# Substitutions in a minibinder against a Csy4 family protein

The target is a CRISPR-associated protein of the Csy4 family.

Target sequence: MDQYIDIRILPDPEFTSTILMGALYGKLHRALVKLQSDDIGISFPEHQRRPKSLGGVLRLHGSAAALDHLMSQDCLAGMRDHIQMTGLAPVPGNAKHRVVRRRQFKTNAERLRRRRARRHEETLEQARERIPDTVERKVDLPYVTLRSQSTGQDFCLFIEHGDLQAHPVTGRFSRYGLSPTATIPWF

Starting minibinder: PTARQRRAFDRIFDRLARIAGLDRRQRASFRRFLDRQARRNPAGLSNRHVADVLRRFLRIFFGKDVPQ

Predicted structure:
């Protein structure tokens, strides 16, 4: 993983950066599925704990060939006016390393809303008024909201940036660009 | 927004959802977005502005281009 591309979410009065980051991530995920990719990593260089956020930048990590192949898919059509991309750039020689991993929790707001709607014989809109997205703020990790291709349901993808390491660990990345063990360069 | 504005938004929403051929879950996601826009703009939005924002949502999230 010697190259990277930064994708910055641009401000928009109607679409929050969180919503646009979710759309961006979802498009990249679908492209990675189509490519059957295992060699592209994703990180969030502007992530923070307080307030918890992935920030406004999604960073792609990989070889020049892998990243060029991904970008050739035109996977970001429909939102190019909402993003600013860098070209391929080399990873600095002094980069550290960290794992960026998916974490799963059972406190998904949409699951709670569906359970409430069934239990109380009400619409999902009514359940949404009772169970706001803020219930997921109890989880101490930032997330994106994605749509499952297999079920069509929304879910939260919780993302943990692991501790910094001096040495990289090679491995495979999921179709979400995440790994429980393989590192991405951190700079 | 006023009751008149909400009825207009609902008509725009229903038209765009039908043209785009949204399934039940897509329609629910689309409705949540409209409701958020209405809450964020208590003075109301023009019908043209609402339609433009909703068309952008469909394009960005569902890959659906709805003309006008």
């Amino acid at each position: 993983m010697d190259q990277y591309i930064d994708i910055r979410i641009l401000p928009d009065p109607e679409f929050t950066s969180t919503i646009l980051m979710g759309a961006l991530y979802g498009k990249l995920h679908r492209a990675l599925v189509k490519l059957q990719s295992d060699d592209i990593g994703i990180s969030f260089p502007e992530h923070q704990r307080r307030p918890k956020s992935l920030g406004g930048v999604l960073r792609l990590h990989g070889s020049a060939a892998a990243l060029d192949h991904l970008m050739s898919q035109d996977c970001l059509a429909g939102m190019r006016d909402h993003i600013q991309m860098t070209g391929l750039a080399p990873v600095p020689g002094n980069a550290k390393h960290r794992v960026v991993r998916r974490r799963q929790f059972k406190t998904n707001a949409e699951r709670l809303r569906r359970r409430r709607a069934r239990r109380h014989e009400e619409t999902l809109e009514q359940a949404r008024e009772r169970i706001p997205d803020t219930v997921e703020r109890k989880v101490d990790l930032p997330y994106v909201t994605l749509r499952s291709q297999s079920t069509g349901q929304d879910f939260c993808l919780f993302i943990e940036h692991g501790d910094l390491q001096a040495h990289p660990v090679t491995g495979r990345f999921s179709r979400y660009g995440l790994s429980p063990t393989a590192t991405i360069p951190w700079f | 927004p006023t009751a008149r504005q909400r009825r207009a938004f609902d008509r725009i929403f229903d038209r765009l959802a039908r043209i785009a051929g949204l399934d039940r879950r897509q329609r629910a996601s689309f409705r949540r977005f409209l409701d958020r826009q209405a809450r964020r703009n208590p003075a109301g939005l023009s019908n043209r502005h609402v339609a433009d924002v909703l068309r952008r949502f469909l394009r960005i999230f569902f890959g659906k281009d709805v003309p006008q």

All structures and binding changes here are computed predictions, not laboratory measurements.

## R to F at position 25

What happens when an aromatic ring replaces this arginine in the binder's second helix? The substitution is predicted to be helpful. R25 hydrogen-bonds with target R147 and T151, whereas F25 rests against target T151 and G152. A flat ring may suit that surface better than a flexible, charged chain. This mutant becomes the working design.

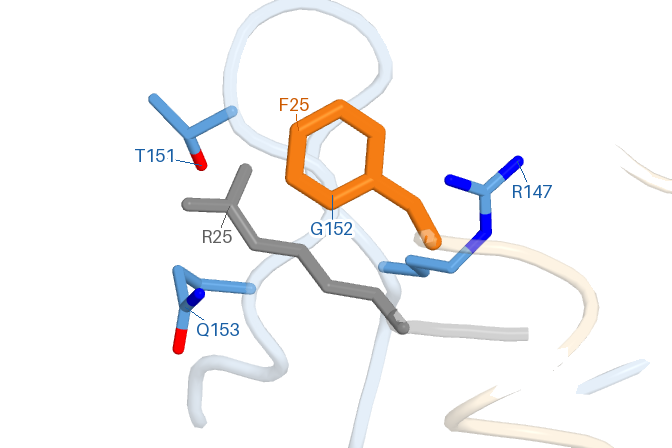
R to F at position 25, with the old side chain gray, the new one orange, and target R147, T151, G152 and Q153 blue. Throughout, dashed lines are the polar contacts of just the one model drawn; some don't hold up in repeat predictions, and the text doesn't count them.

## R to A at position 40

Can an arginine further along helix 2 shrink to alanine? That is predicted to be harmful, so R40 stays. It only grazes target E14 and T16, and A40 makes no lasting contact. The cost may be indirect: binder Q37 loses its hydrogen bond to target E14, and binder F61 leaves target F15.

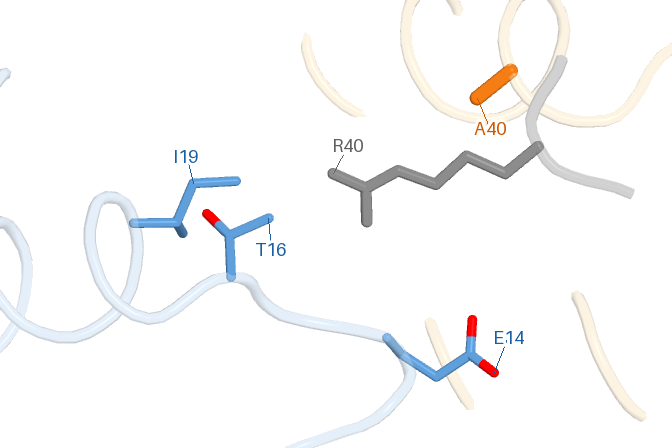
R to A at position 40, with target E14, T16 and I19.

## F to A at position 25, R to G at position 59

What if both side chains are cut back? The pair is predicted to be very harmful and is dropped. F25 lies against target T151 and G152, while R59, in helix 3, bonds to target G78 and D81. The mutant cannot be placed reliably, and neither substitution can be blamed alone.

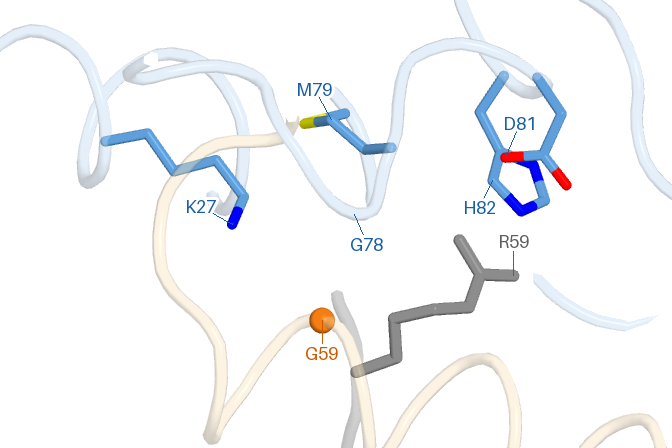
R to G at position 59, overlaid on the earlier pose, with target G78, M79 and D81.

## V to K at position 53

How does lysine fare in place of this helix 3 valine? It is predicted to be very harmful, and V53 remains. Valine touches target E14 and F15; lysine gains a salt bridge to E14 but leaves F15. Binder R32, Q37 and H49 also lose polar contacts, so one new charge pair apparently cannot repay the wider disturbance.

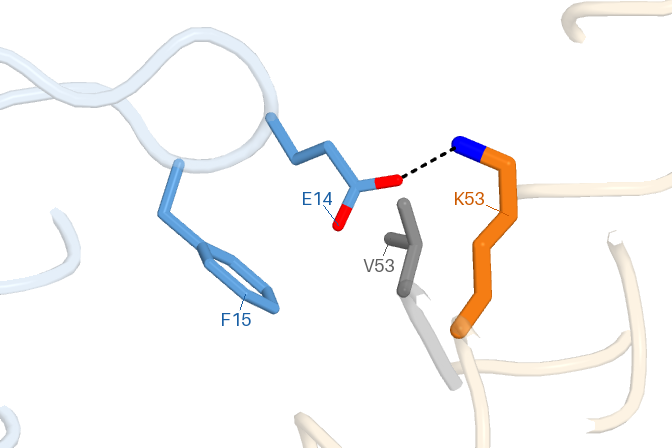
V to K at position 53, with target E14 and F15.

## I to K at position 60, F to Y at position 62

What about two more polar side chains in helix 3? Together they are predicted to be very harmful, and neither is kept. I60 nestles against target F15, M79 and H82, while F62 has no regular target partner. Burying a charge at position 60 could be costly, but the mutant's placement is too uncertain to tell.

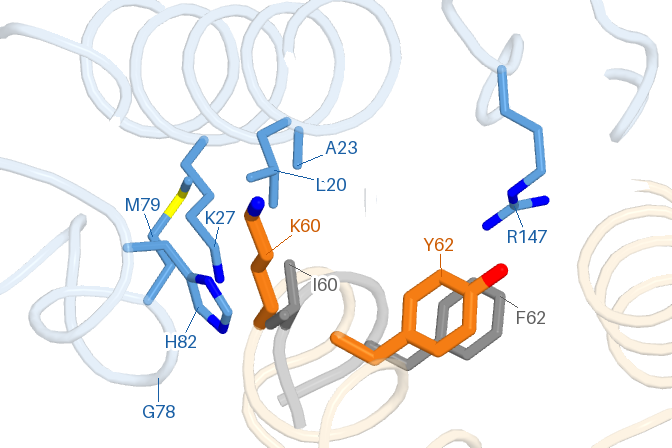
I to K at position 60 and F to Y at position 62, overlaid on the earlier pose, with target K27, M79 and H82.

## Q to V at position 26

Does valine in place of this helix 2 glutamine matter? The prediction is that it is very harmful, so Q26 stays. Its faint contact with target R147 does not explain so large an effect, and the mutant has no dependable pose. Valine's low preference for helices might contribute.

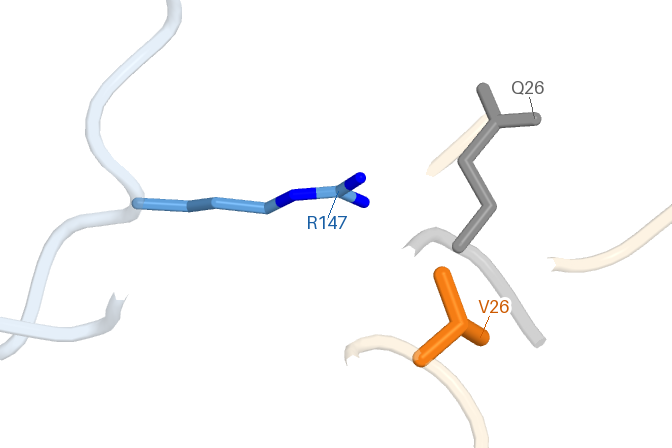
Q to V at position 26, with target R147.

## Q to Y at position 26, R to I at position 40

And tyrosine there, with isoleucine further along the helix? This mutant is also predicted to be very harmful and is set aside. Q26 and R40 only brush the target, and no trustworthy arrangement emerges for their replacements, so the contacts leave the cause open.

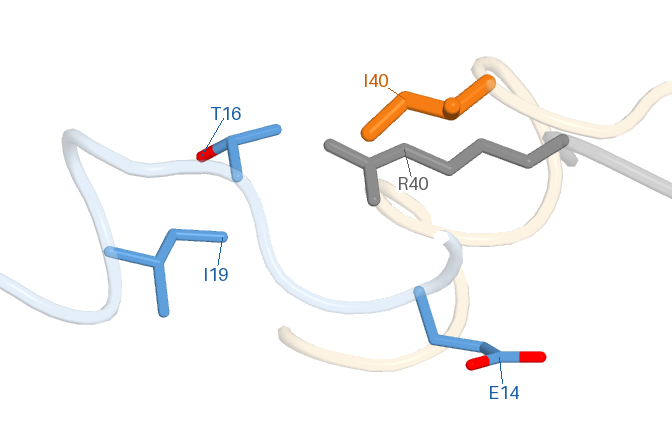
R to I at position 40, with target E14, T16 and I19.

## R to K at position 56

Can one positive residue stand in for another in helix 3? The exchange is predicted to be harmful, and R56 stays. Lysine keeps arginine's contacts with target D12 and F15 and adds E14 and H82. However, binder Q37 loses its bond to target E14, and binder R59 its salt bridge to target D81, which may outweigh those gains.

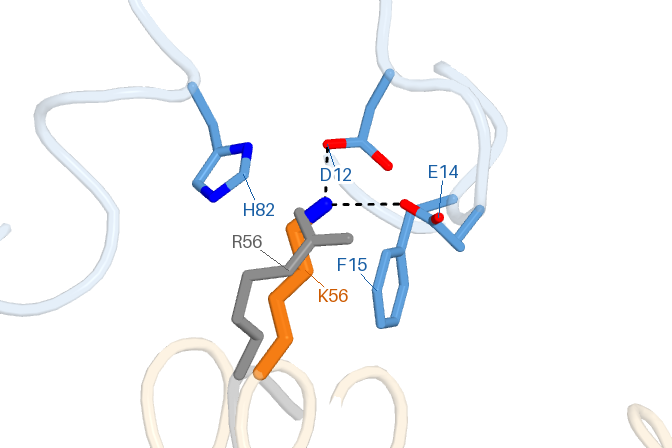
R to K at position 56, with target D12, E14, F15 and H82.

## Q to L at position 37, F to L at position 61

What do leucines in helices 2 and 3 bring? They are predicted to be helpful, and both enter the working design. L37 leans on target E14 where Q37 hydrogen-bonded to its backbone. L61 keeps target A23 but gives up F15 and I19, and binder F33 now reaches I19. The nonpolar surfaces may fit better, though neither leucine can take sole credit.

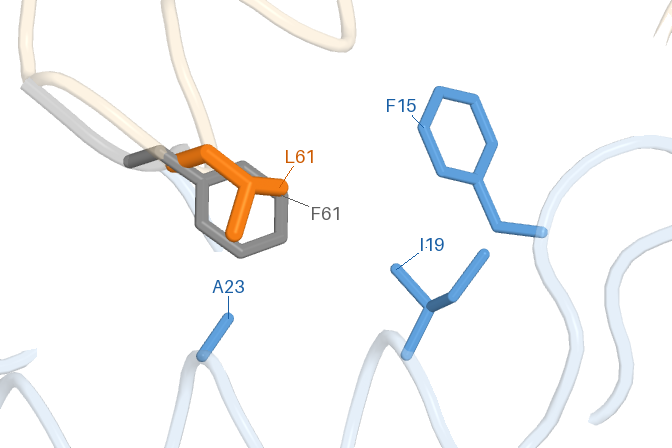
F to L at position 61, with target F15, I19 and A23.

## R to Q at position 40

How does glutamine do at this helix 2 site? It is predicted to be harmless but no improvement, so R40 stays. Arginine skims target P13, E14 and T16, and glutamine holds none of them. The charge thus seems dispensable, at least in this working design.

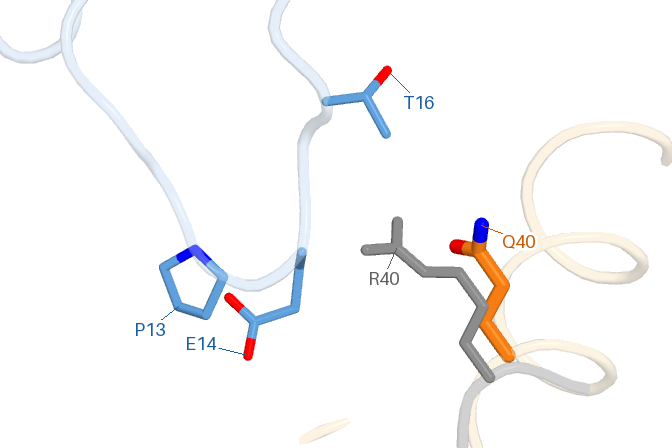
R to Q at position 40, with target P13, E14 and T16.

## R to E at position 24, R to K at position 56

What if a charge reversal in helix 2 accompanies that lysine? Predicted to be very harmful, the pair is discarded. E24 loses R24's salt bridge to target E125, and K56 loses R56's to target E14 while gaining contact with target H82. Repulsion from E125 may add to lysine's cost, but the reversal is not tested alone.

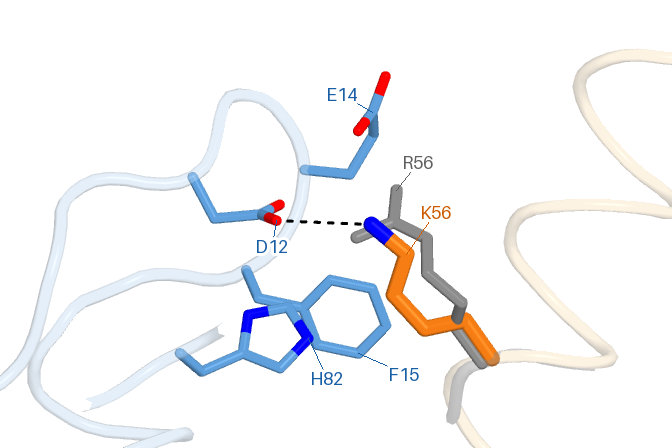
R to K at position 56, with target D12, E14, F15 and H82.

## F to V at position 25, L to F at position 61

What follows when helix 2 loses a ring and helix 3 regains one? The combination is predicted to be harmful and is not kept. F25 covers target G152 and Q153, whereas V25 scarcely reaches the target. F61 adds target I19, but binder F33 loses it, and binder D23 and Q26 release target R147. Either substitution could be responsible.

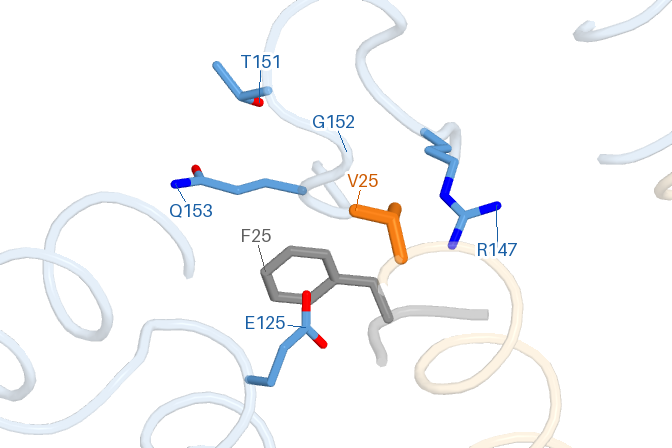
F to V at position 25, with target R147, T151, G152 and Q153.

## R to M at position 56, I to V at position 60

Can helix 3 spare a charge and a methyl group? Losing both is predicted to be very harmful, and the working design stands. Methionine cannot reproduce R56's salt bridges to target D12 and E14, and valine may underfill I60's place against target F15, L20 and H82. Without a reliable pose, both explanations are conjecture.

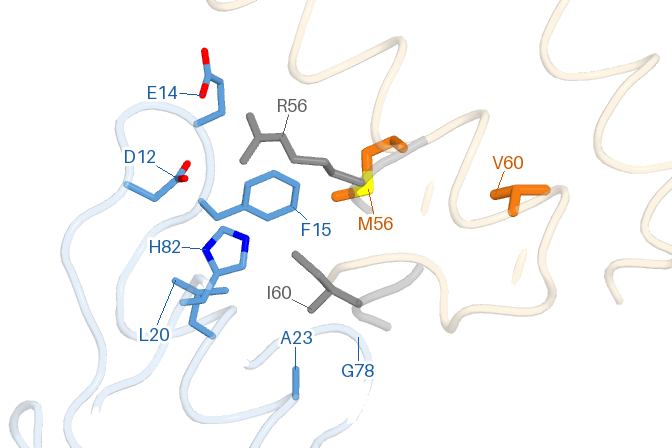
R to M at position 56 and I to V at position 60, overlaid on the earlier pose, with target D12, E14, F15 and H82.

## F to Y at position 33, I to V at position 60

How about the same valine with a tyrosine in helix 2? This too is predicted to be very harmful and is left behind. F33 sits against target F15 and I19, a greasy patch where a hydroxyl may be unwelcome. The mutant's placement is unresolved, and shortening I60 could equally be the cause.

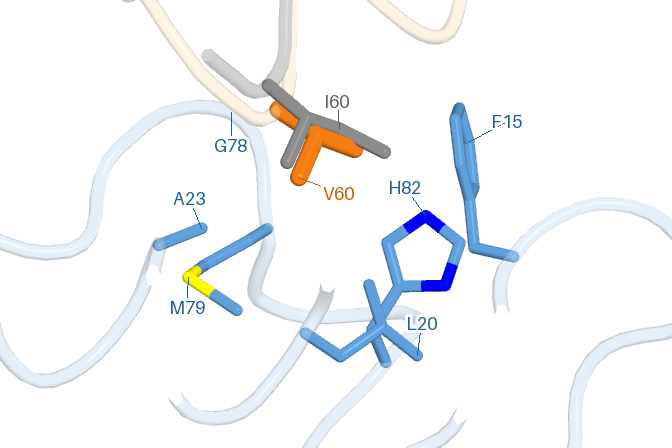
I to V at position 60, with target F15, L20 and H82.

## G to D at position 63

What does an acid do in the loop after helix 3? It is predicted to be helpful and joins the working design. Glycine has no persistent target contact, while D63 forms salt bridges with target K27 and R30. Matching that positive patch probably explains the gain.

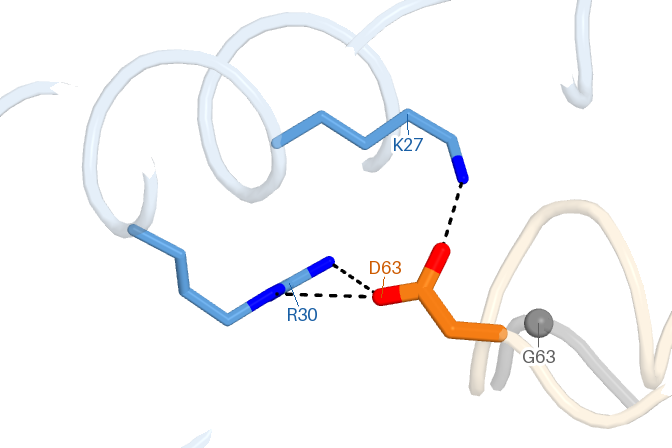
G to D at position 63, with target K27 and R30.

## F to Y at position 9, F to M at position 30

What comes of replacing phenylalanines in helices 1 and 2? The pair is predicted to be helpful and is kept. Neither position steadily touches the target before or after, so the contacts offer no explanation.

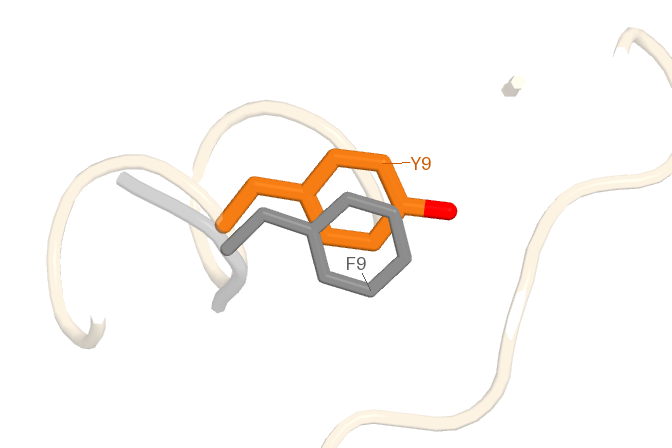
F to Y at position 9, with no target residue near enough to draw.

## What this target wants

The best design overall carries Y9, F25, M30, L37, L61 and D63, and is predicted to be far better than the start.

Its sequence: PTARQRRAYDRIFDRLARIAGLDRFQRASMRRFLDRLARRNPAGLSNRHVADVLRRFLRILFDKDVPQ

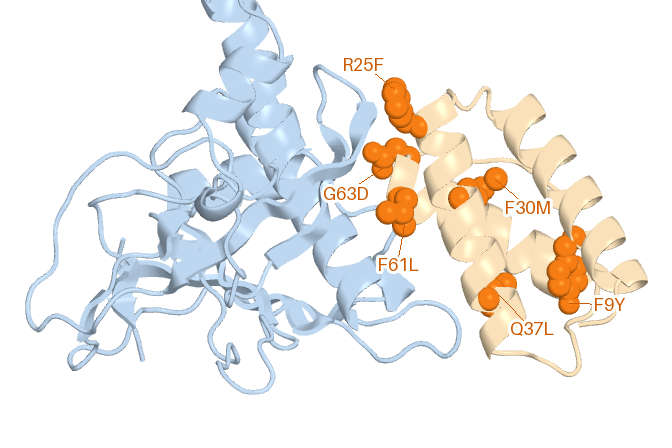
The final complex, with the target pale blue, the binder pale orange and side chains that differ from the start as orange spheres.

The predictions favor a nonpolar center, with binder F33, V53, F57 and I60 around target F15. Nearby, binder L37 and L61, favored as a pair, meet target E14 and A23, and a ring at binder position 25 lies over target G152 and Q153.

Around that center they favor complementary charges. Binder R56 faces target D12 and E14, R59 faces target D81, and R32 faces target D154. Among the binder's acids, D23 meets target R147, and D63 meets target K27 and R30.

They disfavor lysine at binder positions 53 and 56, valine at 26 and alanine at 40. Every mutant that replaces I60 also fares badly, although each carries a second substitution. A new salt bridge appears most useful when it extends the interface and leaves existing contacts in place.